# Fitting a minibinder to a NADAR family protein

The surface covered by this 65-residue minibinder lies on a NADAR family protein from a Myxococcales bacterium. It combines helical stretches bearing leucine, proline and a glutamate with loops that present several arginines.

Target sequence: MTLEPEGPLFTEEVVLMFHSRSADSPPGHGAGEQIPAALEPAYAPLATIPHWRRLLSNFADAPFALDGLRWRSVEHCFQATKFRGVDPAYYRSFALDSGSELSQVLGPPVKSAGGRRARPLDGAARAAWEQLKHDVAERAIEAKFTAHALHRQALLATRLAKLTHKPARARHVIVELGLMRVRARLRAAER

Starting binder: MSLFDIFNVTDKEKKLLKELYKEYEKNGKLSKESKKKVKSTPDPDIFYMMLEAHLDKKGIEFKEE

Every structure and binding outcome here comes from computation, not experiment. Each variant is built on and compared with the current lead, initially the starting binder. Mutated residues belong to the binder, and their contact partners to the target.

## S2N + I6L + K63I

Ser2 grazes target Glu101, Ile6 rests against Tyr90, Leu102 and Ala113, and Lys63 has no lasting partner. Under this variant, interaction is predicted to be disfavoured. Asn2 and Ile63 add no contacts, while Leu6 loses Ala113, perhaps because its branching fits less well.

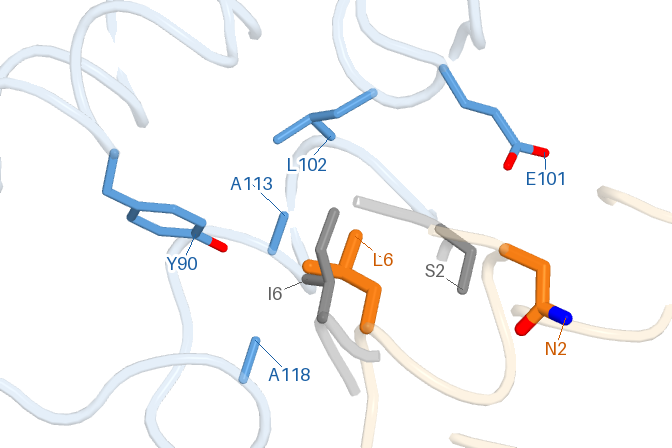
I6L and S2N near target Tyr90, Glu101, Leu102 and Ala113, with old side chains gray, new ones orange and target residues blue. Throughout, dashed lines are the polar contacts of just the one model drawn; only those that persist from model to model count as bonds in the text.

## D56Q + E64K

Asp56 only brushes target Leu106, and Glu64 makes no stable contact. The predicted consequence is greatly strengthened binding, and the variant becomes the current lead. Gln56 lies against Leu106 and hydrogen-bonds to its backbone, while Lys64 skims Arg21 and Pro108. Glutamine's extra reach and amide donor probably help, though the two mutations are not separated.

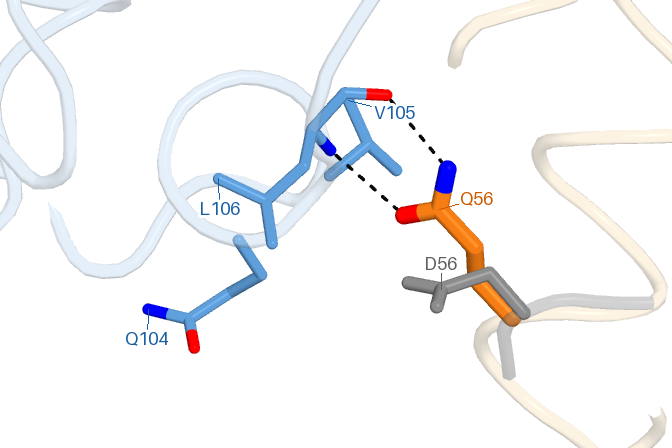
D56Q beside target Gln104, Val105 and Leu106.

## N8F + E13W

Asn8 hydrogen-bonds with target Arg117, and Glu13 forms a salt bridge to it. The predicted outcome is a large loss of affinity. No reliable binding pose emerges, plausibly because two bulky aromatics displace the arginine's polar partners.

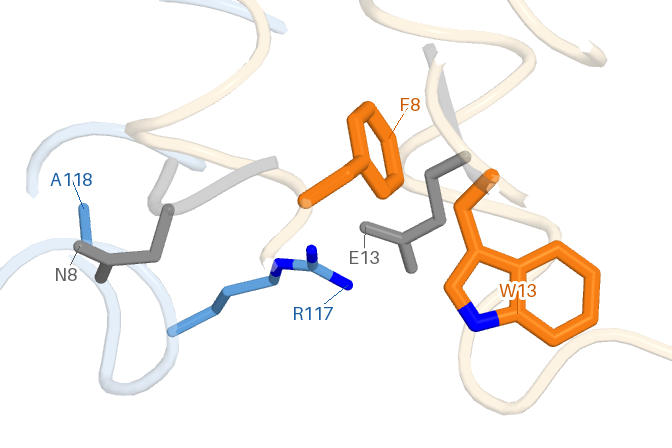
N8F and E13W, overlaid on the earlier design's pose, near target Arg117 and Ala118.

## E13W + D45Q

Glu13 and Asp45 pair with target Arg117 and Arg169, respectively. These mutations are expected to lower affinity sharply. Both salt bridges vanish, as do the hydrogen bonds from binder Phe7 and Asn8 to Arg117. Neutral replacements probably leave the arginines poorly compensated.

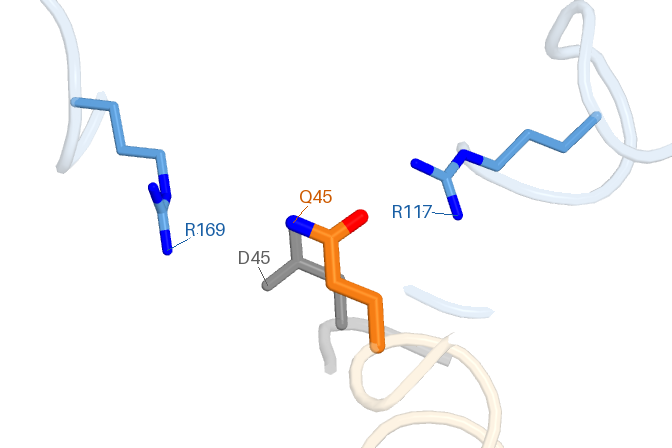
D45Q with target Arg117 and Arg169.

## F7T + M49I

Phe7 covers target Ser112, Ala113 and Ala118, and its backbone bonds to Arg117; Met49 meets Pro109 and Ser112. Interaction is predicted to be essentially unaffected, and the lead stands. Thr7 keeps only the backbone bond, while Ile49 adds Pro108. This and new packing by binder Leu3 and Ile6 may offset the missing ring.

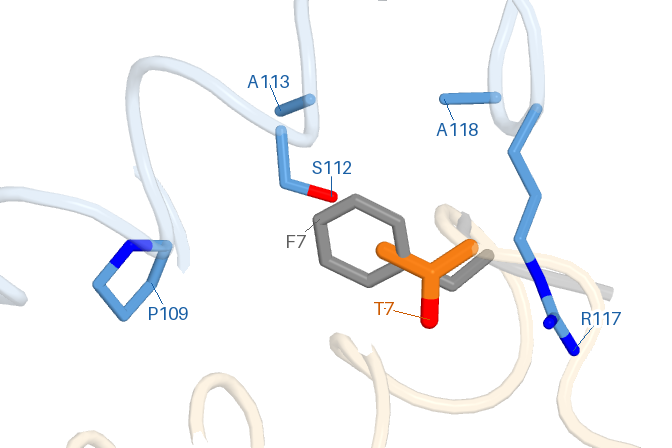
F7T near target Ser112, Ala113, Arg117 and Ala118.

## S2T + I46S + K57E

Ser2 grazes target Glu101, Ile46 leans on Arg117, and Lys57 forms a salt bridge with Glu101. The modelled consequence is severely weakened binding. The binder finds no dependable placement. Glu57 would likely repel Glu101, and serine offers Arg117 little packing surface.

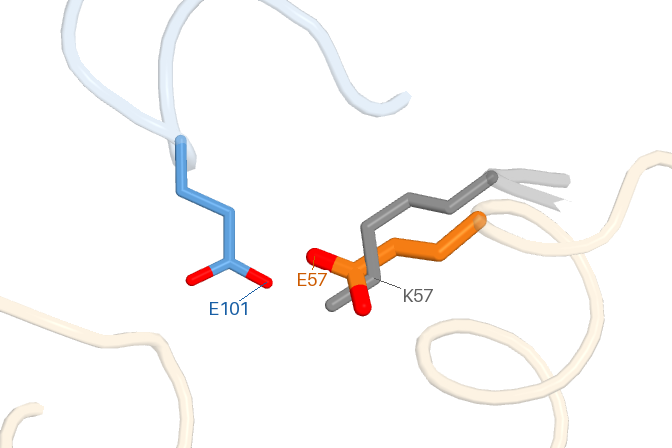
K57E with target Glu101.

## S2R + E52L

Ser2 sits at the edge of target Glu101, and Glu52 rests on Pro108. The prediction is no appreciable change in affinity, so neither mutation is kept. Arg2 gains no salt bridge, and Leu52 retains Pro108, suggesting that this contact needs no charge.

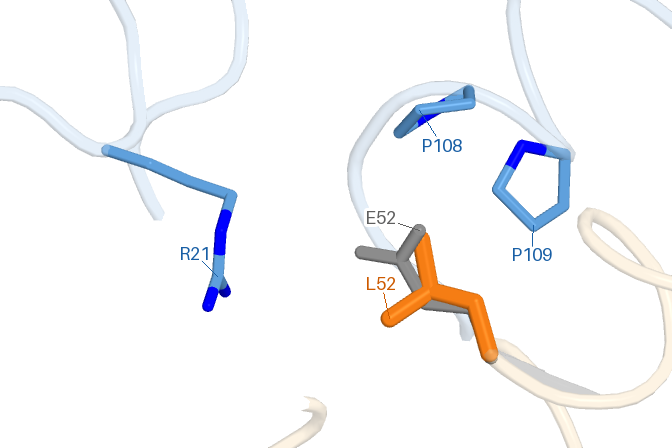
E52L near target Arg21, Pro108 and Pro109.

## F7Y + T10I + M49Y

Phe7 covers target Ser112, Ala113 and Ala118, Thr10 brushes Arg117, and Met49 meets Pro109 and Ser112. The mutations are expected to lower affinity greatly. Tyr7 bonds to the Pro109 backbone but loses Ala118, Ile10 loses contact, and Tyr49 trades Pro109 for Pro108. Two enlarged side chains may crowd this helical surface.

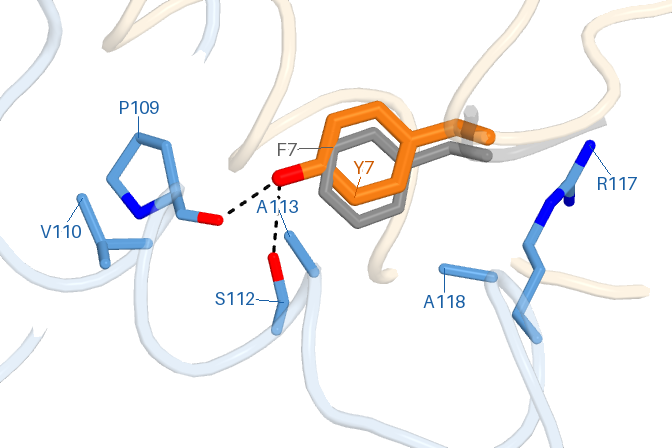
F7Y near target Pro109, Ser112, Ala113 and Ala118.

## D45T + K57D

Asp45 and Lys57 form salt bridges with target Arg169 and Glu101, respectively. Under this variant, interaction is computed to be disfavoured. Thr45 scarcely reaches Arg169, and Asp57 has no partner. Two ion pairs go without replacement, which probably accounts for the decline.

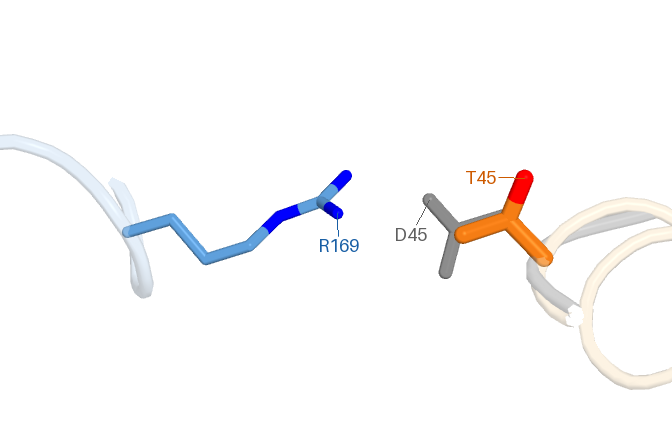
D45T with target Arg169.

## E52H + Q56E + F62L

Glu52 rests on target Pro108, while Gln56 and Phe62 make hydrogen bonds involving backbone atoms with Leu106 and Arg21, respectively. The predicted consequence is much weaker binding. All three replacements make only glancing contacts. Glutamate has glutamine's length but lacks its donor, a likely reason the Leu106 bond disappears.

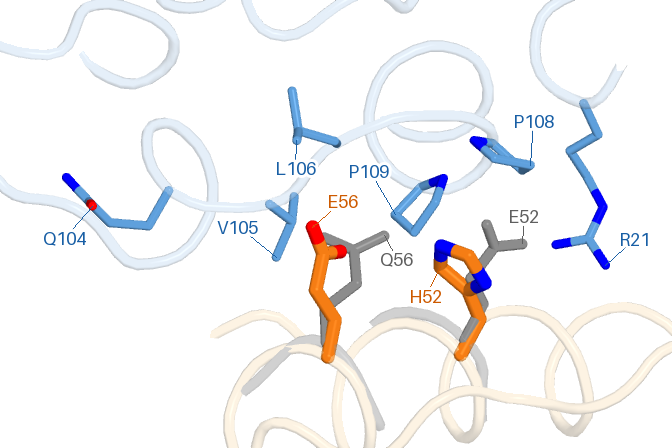
E52H and Q56E near target Arg21, Leu106 and Pro108.

## M1L + Q56F + F62E

Met1 brushes target Arg119, Gln56 bonds to Leu106, and the Phe62 backbone bonds to Arg21. The predicted outcome is a steep loss of affinity. Leu1 grazes Glu101, Phe56 lies against Val105 and Leu106, and Glu62 disengages. The added packing apparently cannot replace two hydrogen bonds.

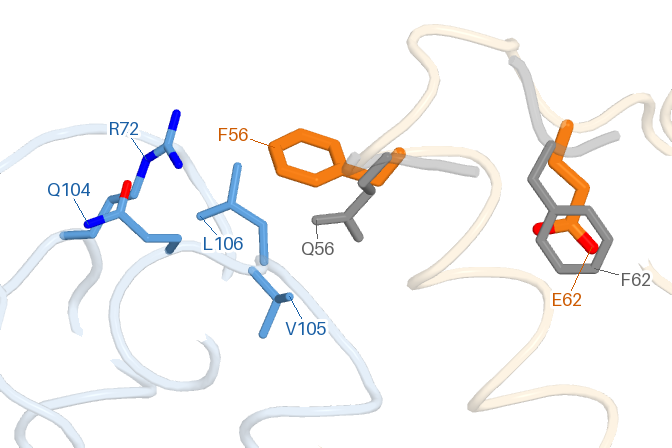
Q56F and F62E with target Arg72, Val105 and Leu106.

## N8H + I46F

Asn8 hydrogen-bonds with target Arg117, and Ile46 leans on the same residue. These mutations are expected to raise affinity, and both enter the lead. His8 contacts Ala118 and bonds to its backbone. Phe46 and binder Phe7 now both lie against Arg117, although binder Asp43 loses its salt bridge there. Aromatic rings suit arginine's flat, cationic group, which may contribute.

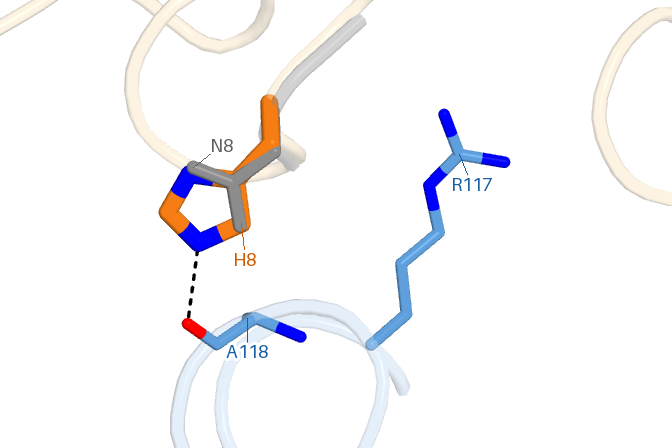
N8H beside target Arg117 and Ala118.

## D45Y + F46E + A53I

Asp45 pairs with target Arg169, Phe46 lies against Arg117, and Ala53, also in helix 4, meets Pro109. Interaction is predicted to be strongly disfavoured. Tyr45 and Ile53 contact the same partners as before. Glu46 and binder Asp43 bridge to Arg117, but binder Phe7 and Glu13 lose it. The new acid may draw the arginine out of a better arrangement.

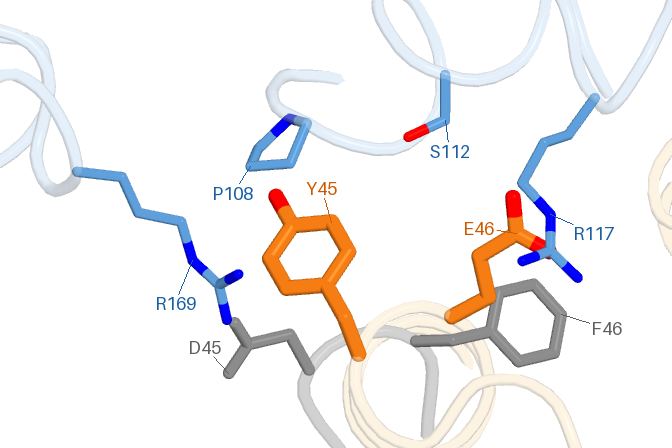
D45Y and F46E with target Arg117 and Arg169.

## F7Q + M49W + Q56W

Phe7 spans target Ser112, Ala113, Arg117 and Ala118; Met49 covers Pro108, Pro109 and Ser112; Gln56 bonds to Leu106. The computed consequence is drastically weakened binding. No trustworthy complex is obtained, possibly because two tryptophans overfill the face of binder helix 4.

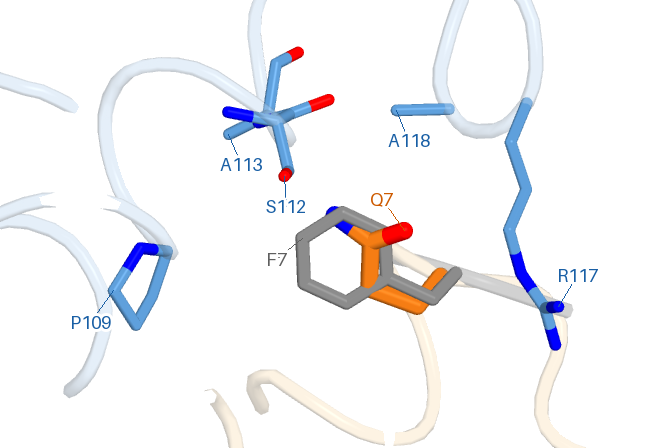
F7Q near target Ser112, Ala113, Arg117 and Ala118.

## S2N + I6V + K57L

Ser2 grazes target Glu101, Ile6 touches Tyr90, Leu102 and Ala113, and Lys57 pairs with Glu101. The predicted outcome is a gain of affinity, and all three mutations are carried forward. Asn2 and Leu57 nestle against Glu101, with Leu57 also reaching Val105. Val6 cedes Tyr90 to binder Met1, which adds a backbone bond with Glu101. Closer seating of the N-terminus, together with leucine's packing, seems to outweigh the lost salt bridge.

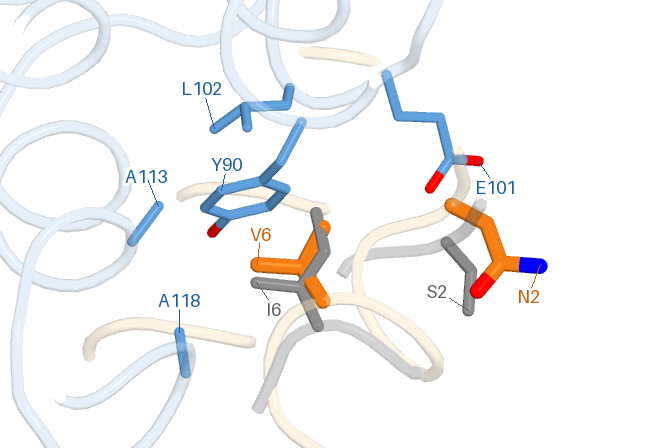
I6V and S2N near target Tyr90, Glu101, Leu102 and Ala113.

## F7Y + M49W + L57V

Phe7 extends from target Pro109 to Ala118, Met49 covers Pro108, Pro109 and Ser112, and Leu57 meets Glu101 and Val105. The mutations are expected to lower affinity substantially. Tyr7 again bonds to the Pro109 backbone and loses Ala118, Trp49 keeps the same partners, and Val57 hardly reaches its own. Binder Asn2 and Val6 also lose packing, suggesting that the larger rings unseat the N-terminus.

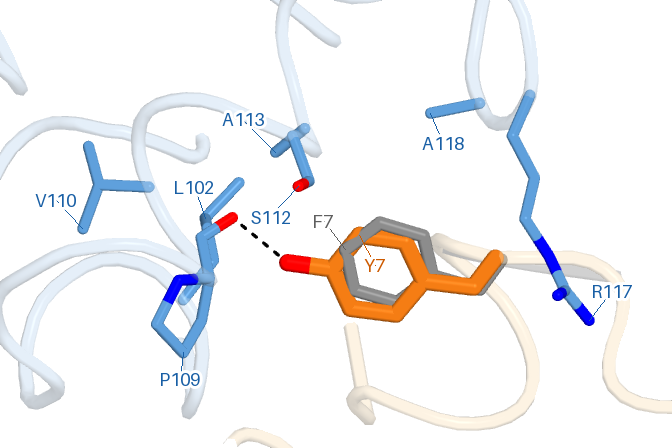
F7Y near target Pro109, Ala113, Arg117 and Ala118.

## M49F + Q56M + K64D

Met49 covers target Pro108, Pro109 and Ser112, Gln56 bonds to Leu106, and Lys64 has no regular partner. Under this variant, interaction is predicted to be disfavoured. Phe49 loses Pro108, Asp64 stays unengaged, and Met56 exchanges the hydrogen bond for packing with Val105 and Leu106, probably a poor trade.

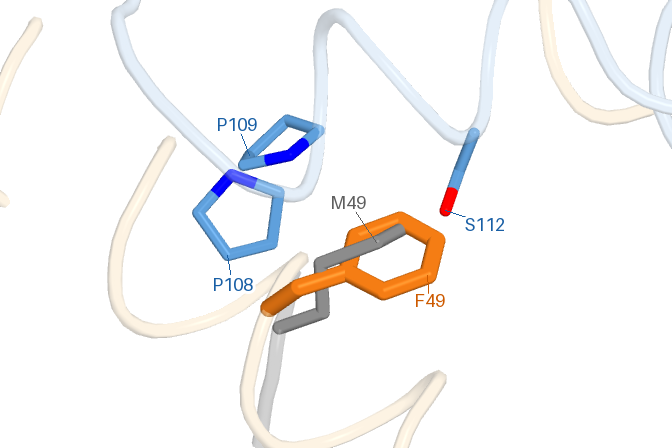
M49F against target Pro108, Pro109 and Ser112.

## What the target wants

The best design carries S2N + I6V + N8H + I46F + D56Q + K57L + E64K. It is predicted to bind far better than the starting binder, with a confidently modelled interface.

Final binder: MNLFDVFHVTDKEKKLLKELYKEYEKNGKLSKESKKKVKSTPDPDFFYMMLEAHLQLKGIEFKKE

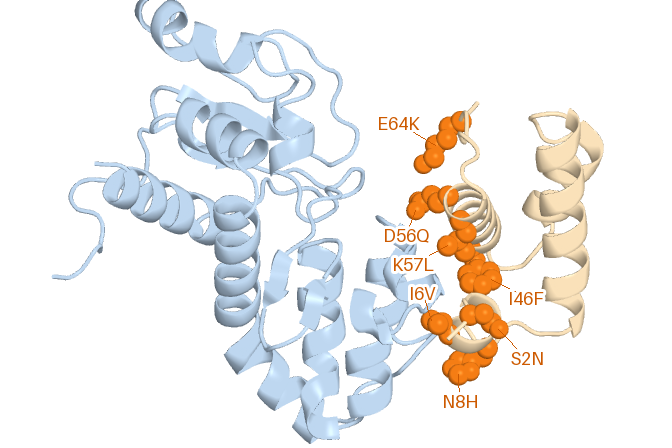
The final complex, with the target pale blue, the binder pale orange and side chains that differ from the start as orange spheres.

Because the mutations come in groups, each positional preference is an inference. Around target Arg117, the predictions favour an acid at binder position 13 and phenylalanine at 46, with His8 bonding to neighbouring Ala118. Phe7 packs broadly here, although threonine is tolerated alongside Ile49.

Across target Pro108, Pro109 and Ser112, they favour methionine or isoleucine at binder position 49. Position 56 appears to need glutamine's long, neutral hydrogen-bonding side chain for the Leu106 backbone. Around target Glu101, Leu102 and Val105, they favour close packing from binder Asn2, Leu3, Val6 and Leu57.

The predictions argue against aromatics at binder position 49, tyrosine at 7, tryptophan at 13 and acids at 46, 56 or 57. Asp45 and Phe62 also seem worth keeping: every variant replacing either is predicted to bind less well, although neither holds a steady contact in the final model.